# Substitutions in a minibinder directed at a DUF4912 protein

Target, a DUF4912 domain-containing protein from Eubacteriales: MDHQHIPVPLPPDYHENALFLLVQSPRVLYVYWELSPGLKDLLEKKEKVQIRLNIEGRGPFYTTEFNMSQKSFYFSDVEPGLTYNCEIGIISHDNLFYPLLRSNSVSTPLDRPADGRTLAEAPPDNLPSSSSWGLPKDDK

Starting binder, 76 residues: MSSRLIERVERRMREALQGYRDRNLDRREAFESLQTLFDEIVEEEAAREPVSDEELRDARPVAIQYIIRFIRSLRR

Predicted starting complex, target first:
Amino acid sequence: MDHQHIPVPLPPDYHENALFLLVQSPRVLYVYWELSPGLKDLLEKKEKVQIRLNIEGRGPFYTTEFNMSQKSFYFSDVEPGLTYNCEIGIISHDNLFYPLLRSNSVSTPLDRPADGRTLAEAPPDNLPSSSSWGLPKDDK
Amino acid sequence: MSSRLIERVERRMREALQGYRDRNLDRREAFESLQTLFDEIVEEEAAREPVSDEELRDARPVAIQYIIRFIRSLRR
């Protein structure tokens, strides 16, 4: 029994695909995609296509059916102060998720009602150590 | 009904798009640069006066649309 790489060959226009993840607010992320004709054709043949939001260092946070007829989706009720990435992939016959596209990483800011009141009223010392976790970058 | 932050986002994003058209950026480079630009605009406005959650909620979709529209124009 092979532990799989992606169980299908990628189309010749695969490099034209894009999946971008952006922060809307401390608890809302926005994902936007552009699918090449080859990838659309591949995904249309699959029965179970999912979009998955992952917390980096922890694993899957939220998974739902991928709606290829749209170009974007909102992930509501995400946790503030965490780093996320997003994946579009297929569920194979082995019930395992095989990612086909992966987004950039983003970090949600701290939620202001919990700790955010320091902007106007707290002494100007350094924010709690959590304010620095936006530092992990995946480029370079 | 535009806020001051939205007007600044629109102006700064349009200016950046002119410069990016003259550069041979790939889509990921453009995306990262424009996200950084939005963060800078918010920081600059916050230095002048506090930016409310409502202003950010209204301004982020505007920035996202400029970013997405530009990335679409870069197709390769």

The site lay mainly on the target's strands, where F20, L22, V23, Y30 and Y32 offered nonpolar and aromatic surface among polar residues such as Q24, E34 and the loop residue N104. The starting binder met it with its second helix (R27, F31, Q35) and its third (notably R60, P61, I64, I68, I71, R72).

The structures and binding outcomes described here were all computed, and none was measured. Each design was built on, and compared with, the current lead, meaning the best design up to that point. Every substitution was in the binder.

## Q35->F and S52->K

These substitutions were predicted to compromise affinity. Binder Q35, in helix 2, had rested against target L22, while the loop residue S52 had no lasting contact. Phenylalanine might seem a natural partner for leucine, but the variant could not be docked reliably, leaving the cause open. The starting design remained the current lead.

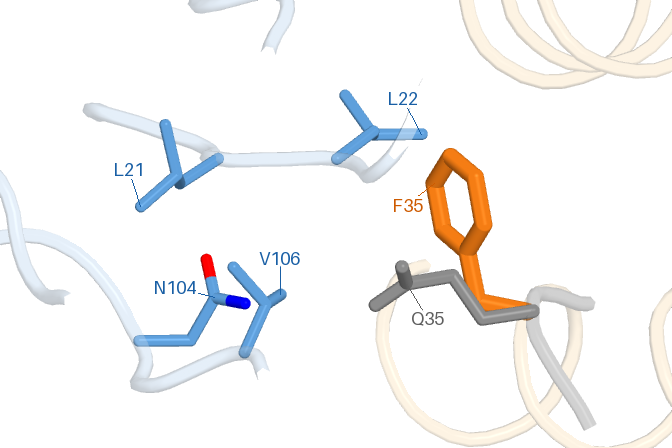
Q35->F overlaid on the earlier pose near target L22 and N104, with the old side chain gray, the new one orange and target residues blue. Here and below, any dashes link polar atoms that lie close in one sampled model; only those that persist from model to model count as bonds in the text.

## Q35->N and D39->L

Put simply, this pair made the modelled binder stick less tightly. Asparagine shortened the amide that lay against target L22, and leucine replaced a helix 2 carboxylate with no regular partner. No dependable binding mode emerged to tell their effects apart, and both were dropped.

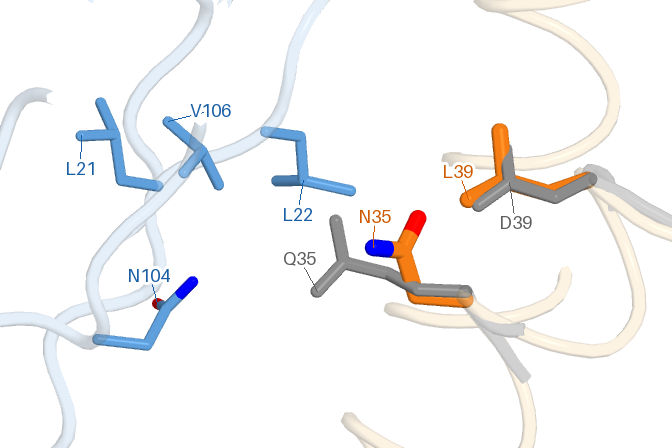
Q35->N and D39->L overlaid on the earlier pose near target L21, L22 and N104.

## D53->L, I68->F and R76->G

This variant brought a predicted loss of affinity and was set aside. In helix 3, binder D53 had formed a salt bridge with target R112, and I68 had leaned on target Y32; the terminal R76 only grazed the target. Losing the ion pair or crowding the tyrosine could have been responsible, but the pose was too uncertain to say.

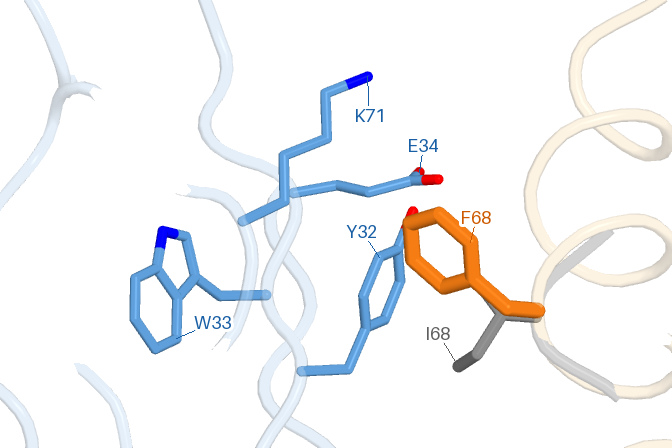
I68->F overlaid on the earlier pose beside target Y32 and E34.

## Q35->N, R60->I and R76->K

Relative to the current lead, computed affinity decreased. Binder R60, in helix 3, had hydrogen-bonded to the backbone of target V23 and Q24, which an isoleucine side chain cannot do. That was a plausible cost, though the other substitutions and an unresolved pose obscured it. None was kept.

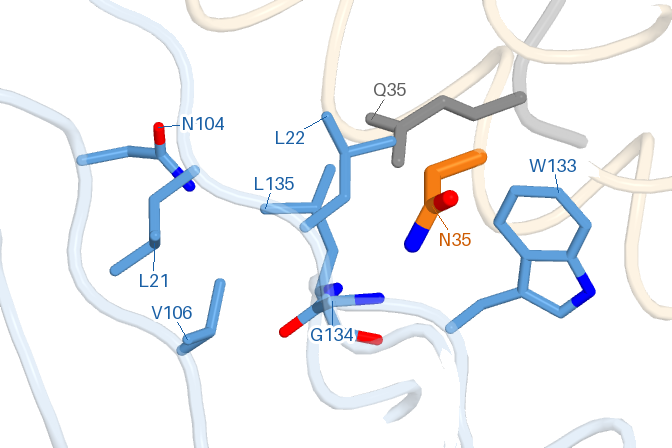
Q35->N near target L21, L22 and N104.

## R27->Q and R76->V

These substitutions weakened predicted binding, and the starting design stayed in place. Binder R27 had donated a hydrogen bond to the backbone of target N17 and paired with target E34. Glutamine can donate hydrogen bonds but lacks the charge and reach, while valine removed another positive charge at the terminus. The model offered no trustworthy complex in which to check either effect.

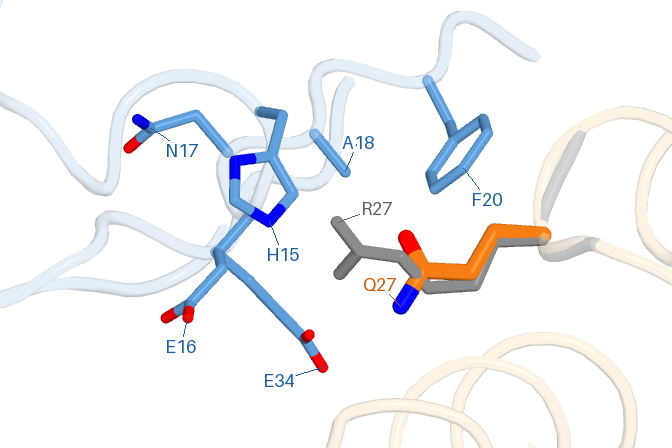
R27->Q overlaid on the earlier pose near target N17, F20 and E34.

## R28->E, F31->L and I71->M

Together, these made the binder stick more tightly in the prediction, and the design became the current lead. Binder L31 kept the phenylalanine's contacts with target F20, L22 and N104, and M71 still lay against target F20. Position 28, which had skimmed several target residues, now only brushed N104.

The pose shifted. Binder Q35 gained a hydrogen bond to the backbone of target V23, and binder Q65 one to target Y30, while binder R27 lost its salt bridge with target E34 and settled against F20. A smaller residue at 31 and a more flexible one at 71 may have let the helices seat better, but no substitution was tested alone.

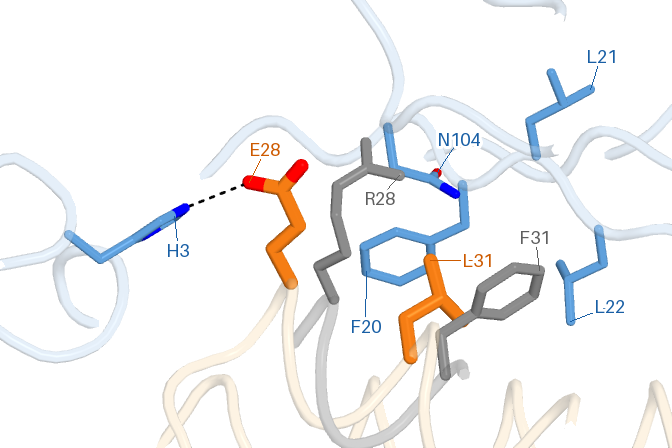
F31->L and R28->E near target F20, L22 and N104, with the old binder overlaid on the new pose.

## E32->N, Q35->N and D53->E

The result was a large predicted loss of affinity, and the variant was discarded. Binder E32 had no persistent contact, and D53 now merely grazed target R117. Shortening Q35 might have disturbed its bond to the backbone of target V23, but without a credible pose this remained conjecture.

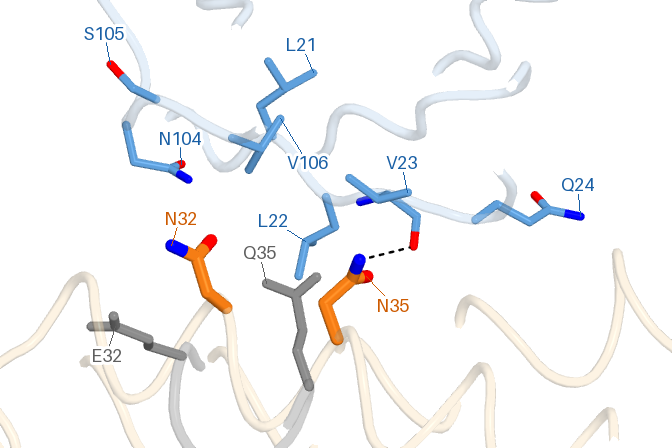
Q35->N and E32->N near target L22, V23 and N104.

## R27->E, Q65->M and R72->K

Predicted affinity fell sharply from that of the current lead, which was retained. Binder R27 had been paired with target E16, so glutamate reversed a complementary charge. Methionine gave up the hydrogen bond from binder Q65 to target Y30. Lysine kept the charge with which binder R72 had engaged target E34, but not the flat guanidinium suited to nearby Y32. Any of these could have mattered, and no clear binding mode was found.

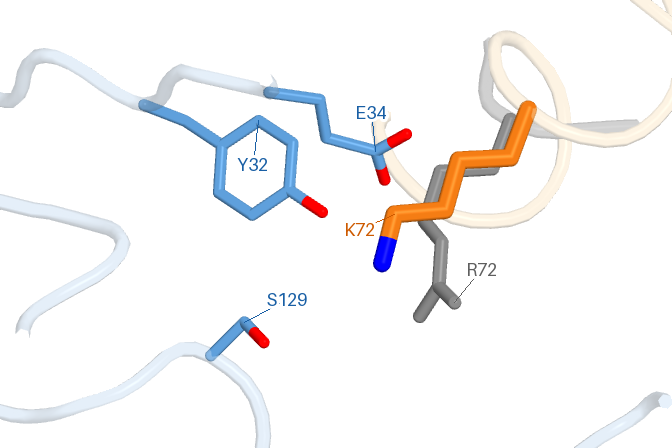
R72->K overlaid on the earlier pose beside target Y32 and E34.

## E10->Q, Q35->N and E43->I

These substitutions severely compromised modelled affinity and were not kept. Binder E10, in helix 1, and E43, in helix 2, had no stable target partners. Only Q35 had been engaged, with target L22 and V23, and the uncertain placement of the variant left the loss unexplained.

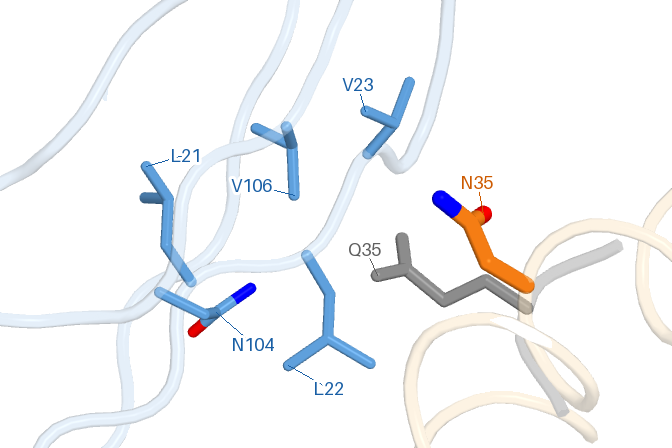
Q35->N overlaid on the earlier pose near target L22 and V23.

## E15->A and Q35->N

With this pair, the binder was expected to stick far less tightly, and the current lead stood. Binder E15 lay in helix 1 with no sustained target contact, and alanine generally suits a helix. Suspicion therefore fell on the shortened amide facing target V23, although no reliable structure supported it.

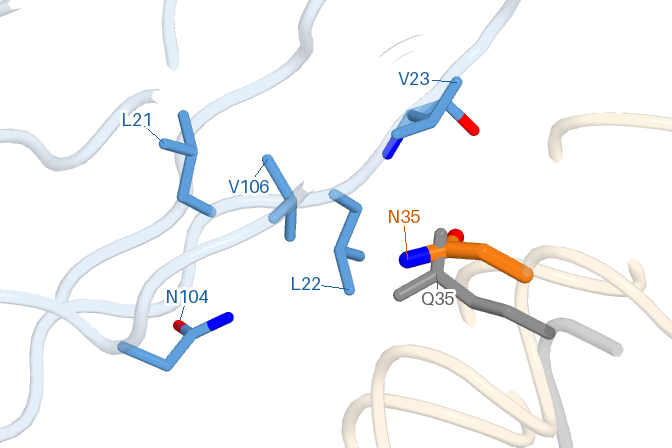
Q35->N near target L21, L22 and V23.

## E32->N and Q35->N

This variant registered a steep predicted loss and was rejected. It repeated an earlier combination without D53->E, so that substitution was not needed for the decline. Asparagine favors helices less than glutamate or glutamine, and two in helix 2 might have loosened the segment facing target L22 and V23. The pose was again indeterminate.

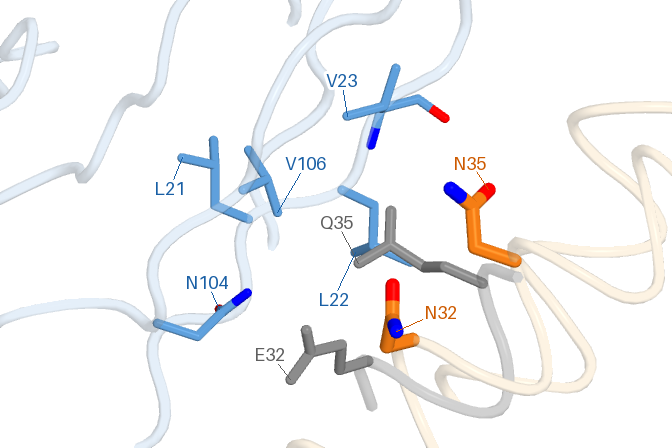
Q35->N and E32->N overlaid on the earlier pose near target L22, V23 and N104.

## Q35->M, P61->V and R75->K

Against the current lead, computed affinity dropped greatly, and nothing was carried forward. Methionine could not reproduce the side-chain hydrogen bond from binder Q35 to target V23. Valine replaced the proline resting on target Q24, and lysine shortened the binder residue paired with target E34. The lost hydrogen bond was one possible cause, but the binder found no convincing position.

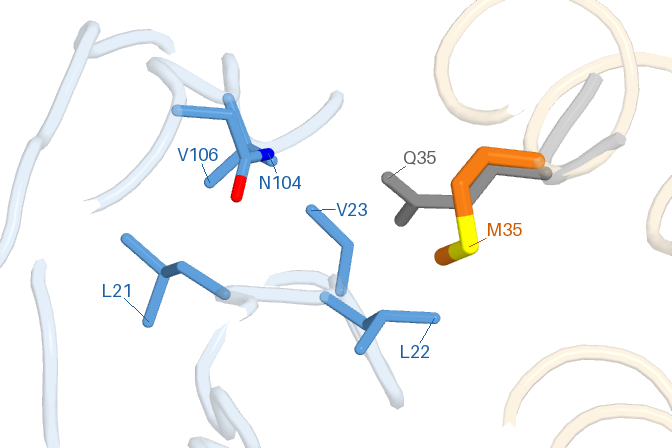
Q35->M overlaid on the earlier pose near target L22 and V23.

## N24->P, Q35->N and P61->D

These substitutions greatly boosted predicted affinity, giving a new current lead. In a shifted pose, binder N35 kept the hydrogen bond to the backbone of target V23 and lay against both L22 and V23. Binder D61 hydrogen-bonded to target Q24 and Y74, where proline had only pressed against Q24. Binder P24 made no lasting contact, though it may have stiffened its loop.

Every earlier design containing Q35->N had fared worse, yet asparagine evidently could fit here. Its value probably depended on its companions, with the carboxylate at 61 the most visible addition, although none of the three was isolated.

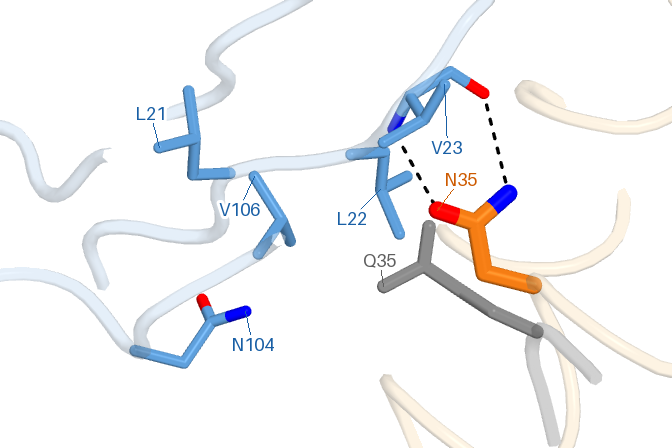
Q35->N beside target L22, V23 and N104.

## Q18->E, E32->N and D53->E

Put simply, the modelled binder stuck much less tightly, and the design was abandoned. These positions, one in each helix, had no consistent target contact in the current lead, and the variant had no well-defined pose. The contacts did not explain the result.

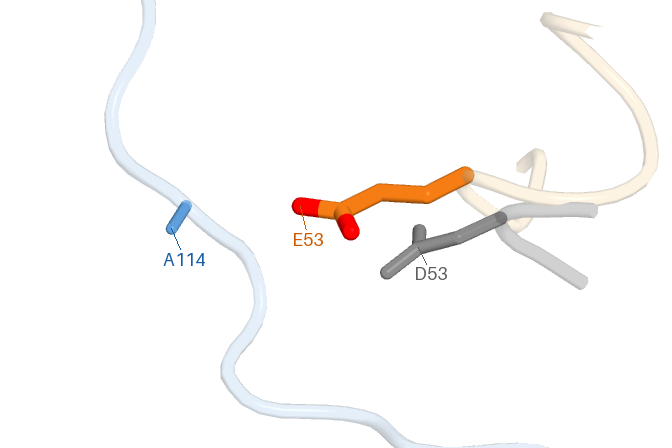
D53->E near target A114.

## A46->Y and I68->W

The pair produced a large predicted loss and was not adopted. Binder A46, in helix 2, had no steady partner, whereas I68 now nestled among target F20, L22, Y30 and Y32. Tryptophan was probably too bulky for that space, in keeping with the earlier design containing phenylalanine there. Neither aromatic was tested alone, however, and neither variant could be placed with confidence.

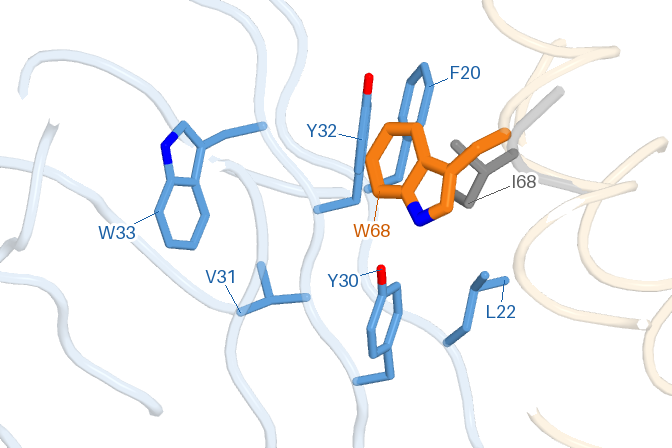
I68->W overlaid on the earlier pose among target F20, L22, Y30 and Y32.

## R27->H, A47->T and V51->W

Predicted affinity declined markedly, leaving the current lead unchanged. The binder adopted a different pose, in which H27 lacked the contact that arginine had made with target F20. Binder positions 47 and 51 engaged the target neither before nor after. Histidine may have been too short to cover the ring, though indirect effects of the other substitutions were possible.

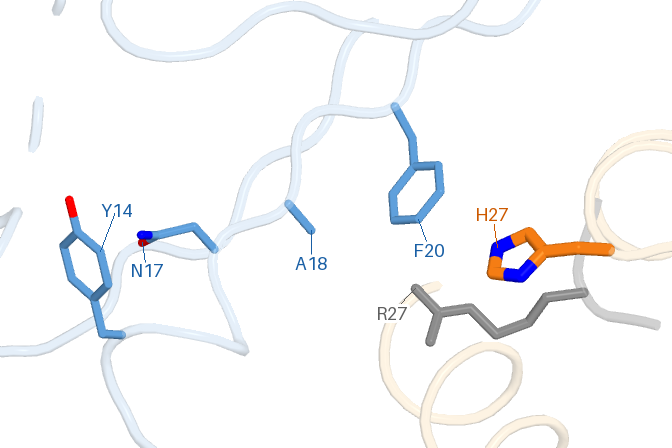
R27->H near target N17, A18 and F20.

## E28->Q, D61->K and I68->V

These substitutions lowered modelled affinity and were discarded. Binder Q28 still met target N104, but K61 only brushed target Q24 and Y74, to which aspartate had hydrogen-bonded. Binder V68 retained only Y32 from the target's nonpolar cluster. As the pose shifted, binder L31 lost target N104 and binder Q65 lost its bond to target Y30. A restored salt bridge between binder R27 and target E34 apparently did not compensate.

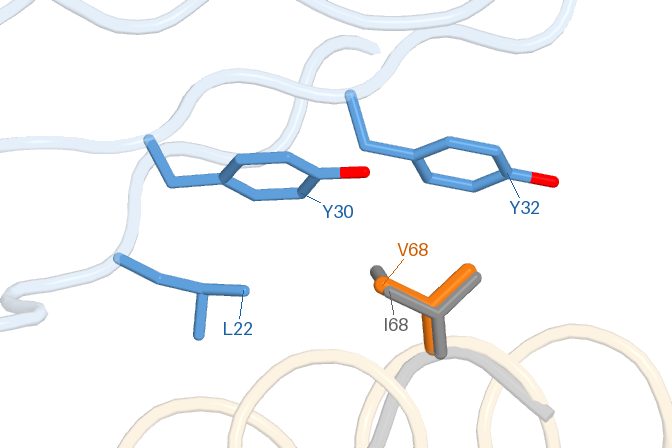
I68->V beside target L22, Y30 and Y32, with the old binder overlaid on the new pose.

## E28->D, V51->T and I68->V

This set was predicted to make the binder stick far less tightly, and it was not retained. The shorter binder D28 scarcely reached target N104, and T51 stayed unengaged. Binder V68 again held only target Y32, although the shifted pose brought binder F38 against target V23. The repeated loss of packing suggested that valine, one carbon smaller than isoleucine, underfilled the cluster.

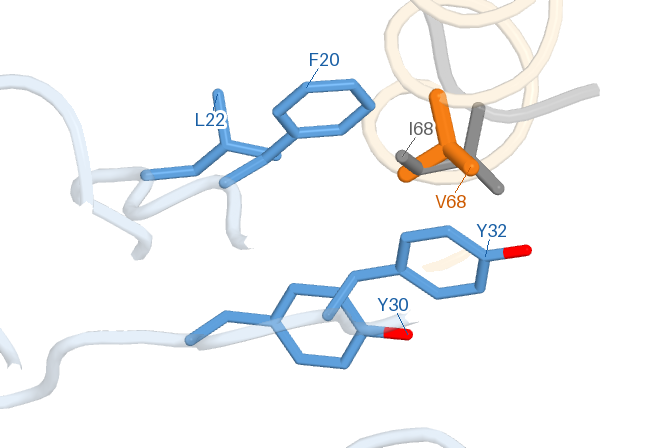
I68->V among target F20, L22, Y30 and Y32.

## S3->E and D39->L

This variant gave a predicted gain in affinity and became the current lead. Binder E3 made no steady target contact, but in a shifted pose L39 packed against target V23, where aspartate had found no partner. Extending the nonpolar face of helix 2 was the likelier explanation, though it was not isolated. D39->L had earlier appeared in a weaker design, so any benefit probably depended on the intervening changes.

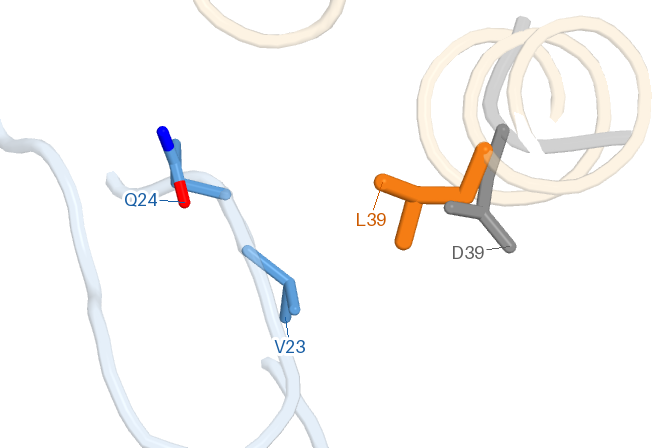
D39->L beside target V23 and Q24.

## The resulting binder and its site

The best design overall carried S3->E, N24->P, R28->E, F31->L, Q35->N, D39->L, P61->D and I71->M. It had a confidently modelled interface and was predicted to bind far better than the starting design.

Final sequence: MSERLIERVERRMREALQGYRDRPLDREEALESLNTLFLEIVEEEAAREPVSDEELRDARDVAIQYIIRFMRSLRR

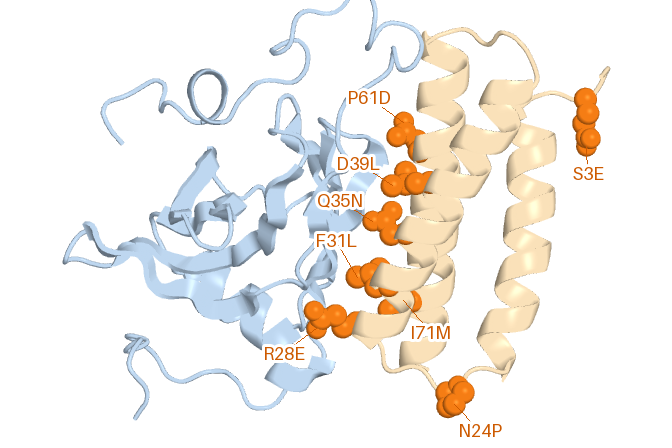
The whole final complex, with the target pale blue, the binder pale orange and the side chains that differ from the start as orange spheres.

The predictions favored aliphatic side chains over the target's nonpolar patch. Binder L31 and M71 covered target F20, binder L31 and I67 met target L22, and binder L39 reached target V23. Binder I68 touched target F20, L22, Y30 and Y32 together, and designs with either smaller or aromatic residues there fared worse.

Around this core, the models favored well-placed polar groups: an amide at binder position 35 for the backbone of target V23, aspartate at 61 for target Q24 and Y74, and glutamine at 65 for target Y30. Binder R72 and R75 complemented target E34, while binder R27 lay against target F20 and binder E28 against target N104.

The predictions disfavored designs that resized I68, replaced R27, put lysine at 61 or removed the amide at 35. Because substitutions always came in groups, these preferences were inferences about combinations, and the same side chain could appear in both a weaker and a stronger predicted binder.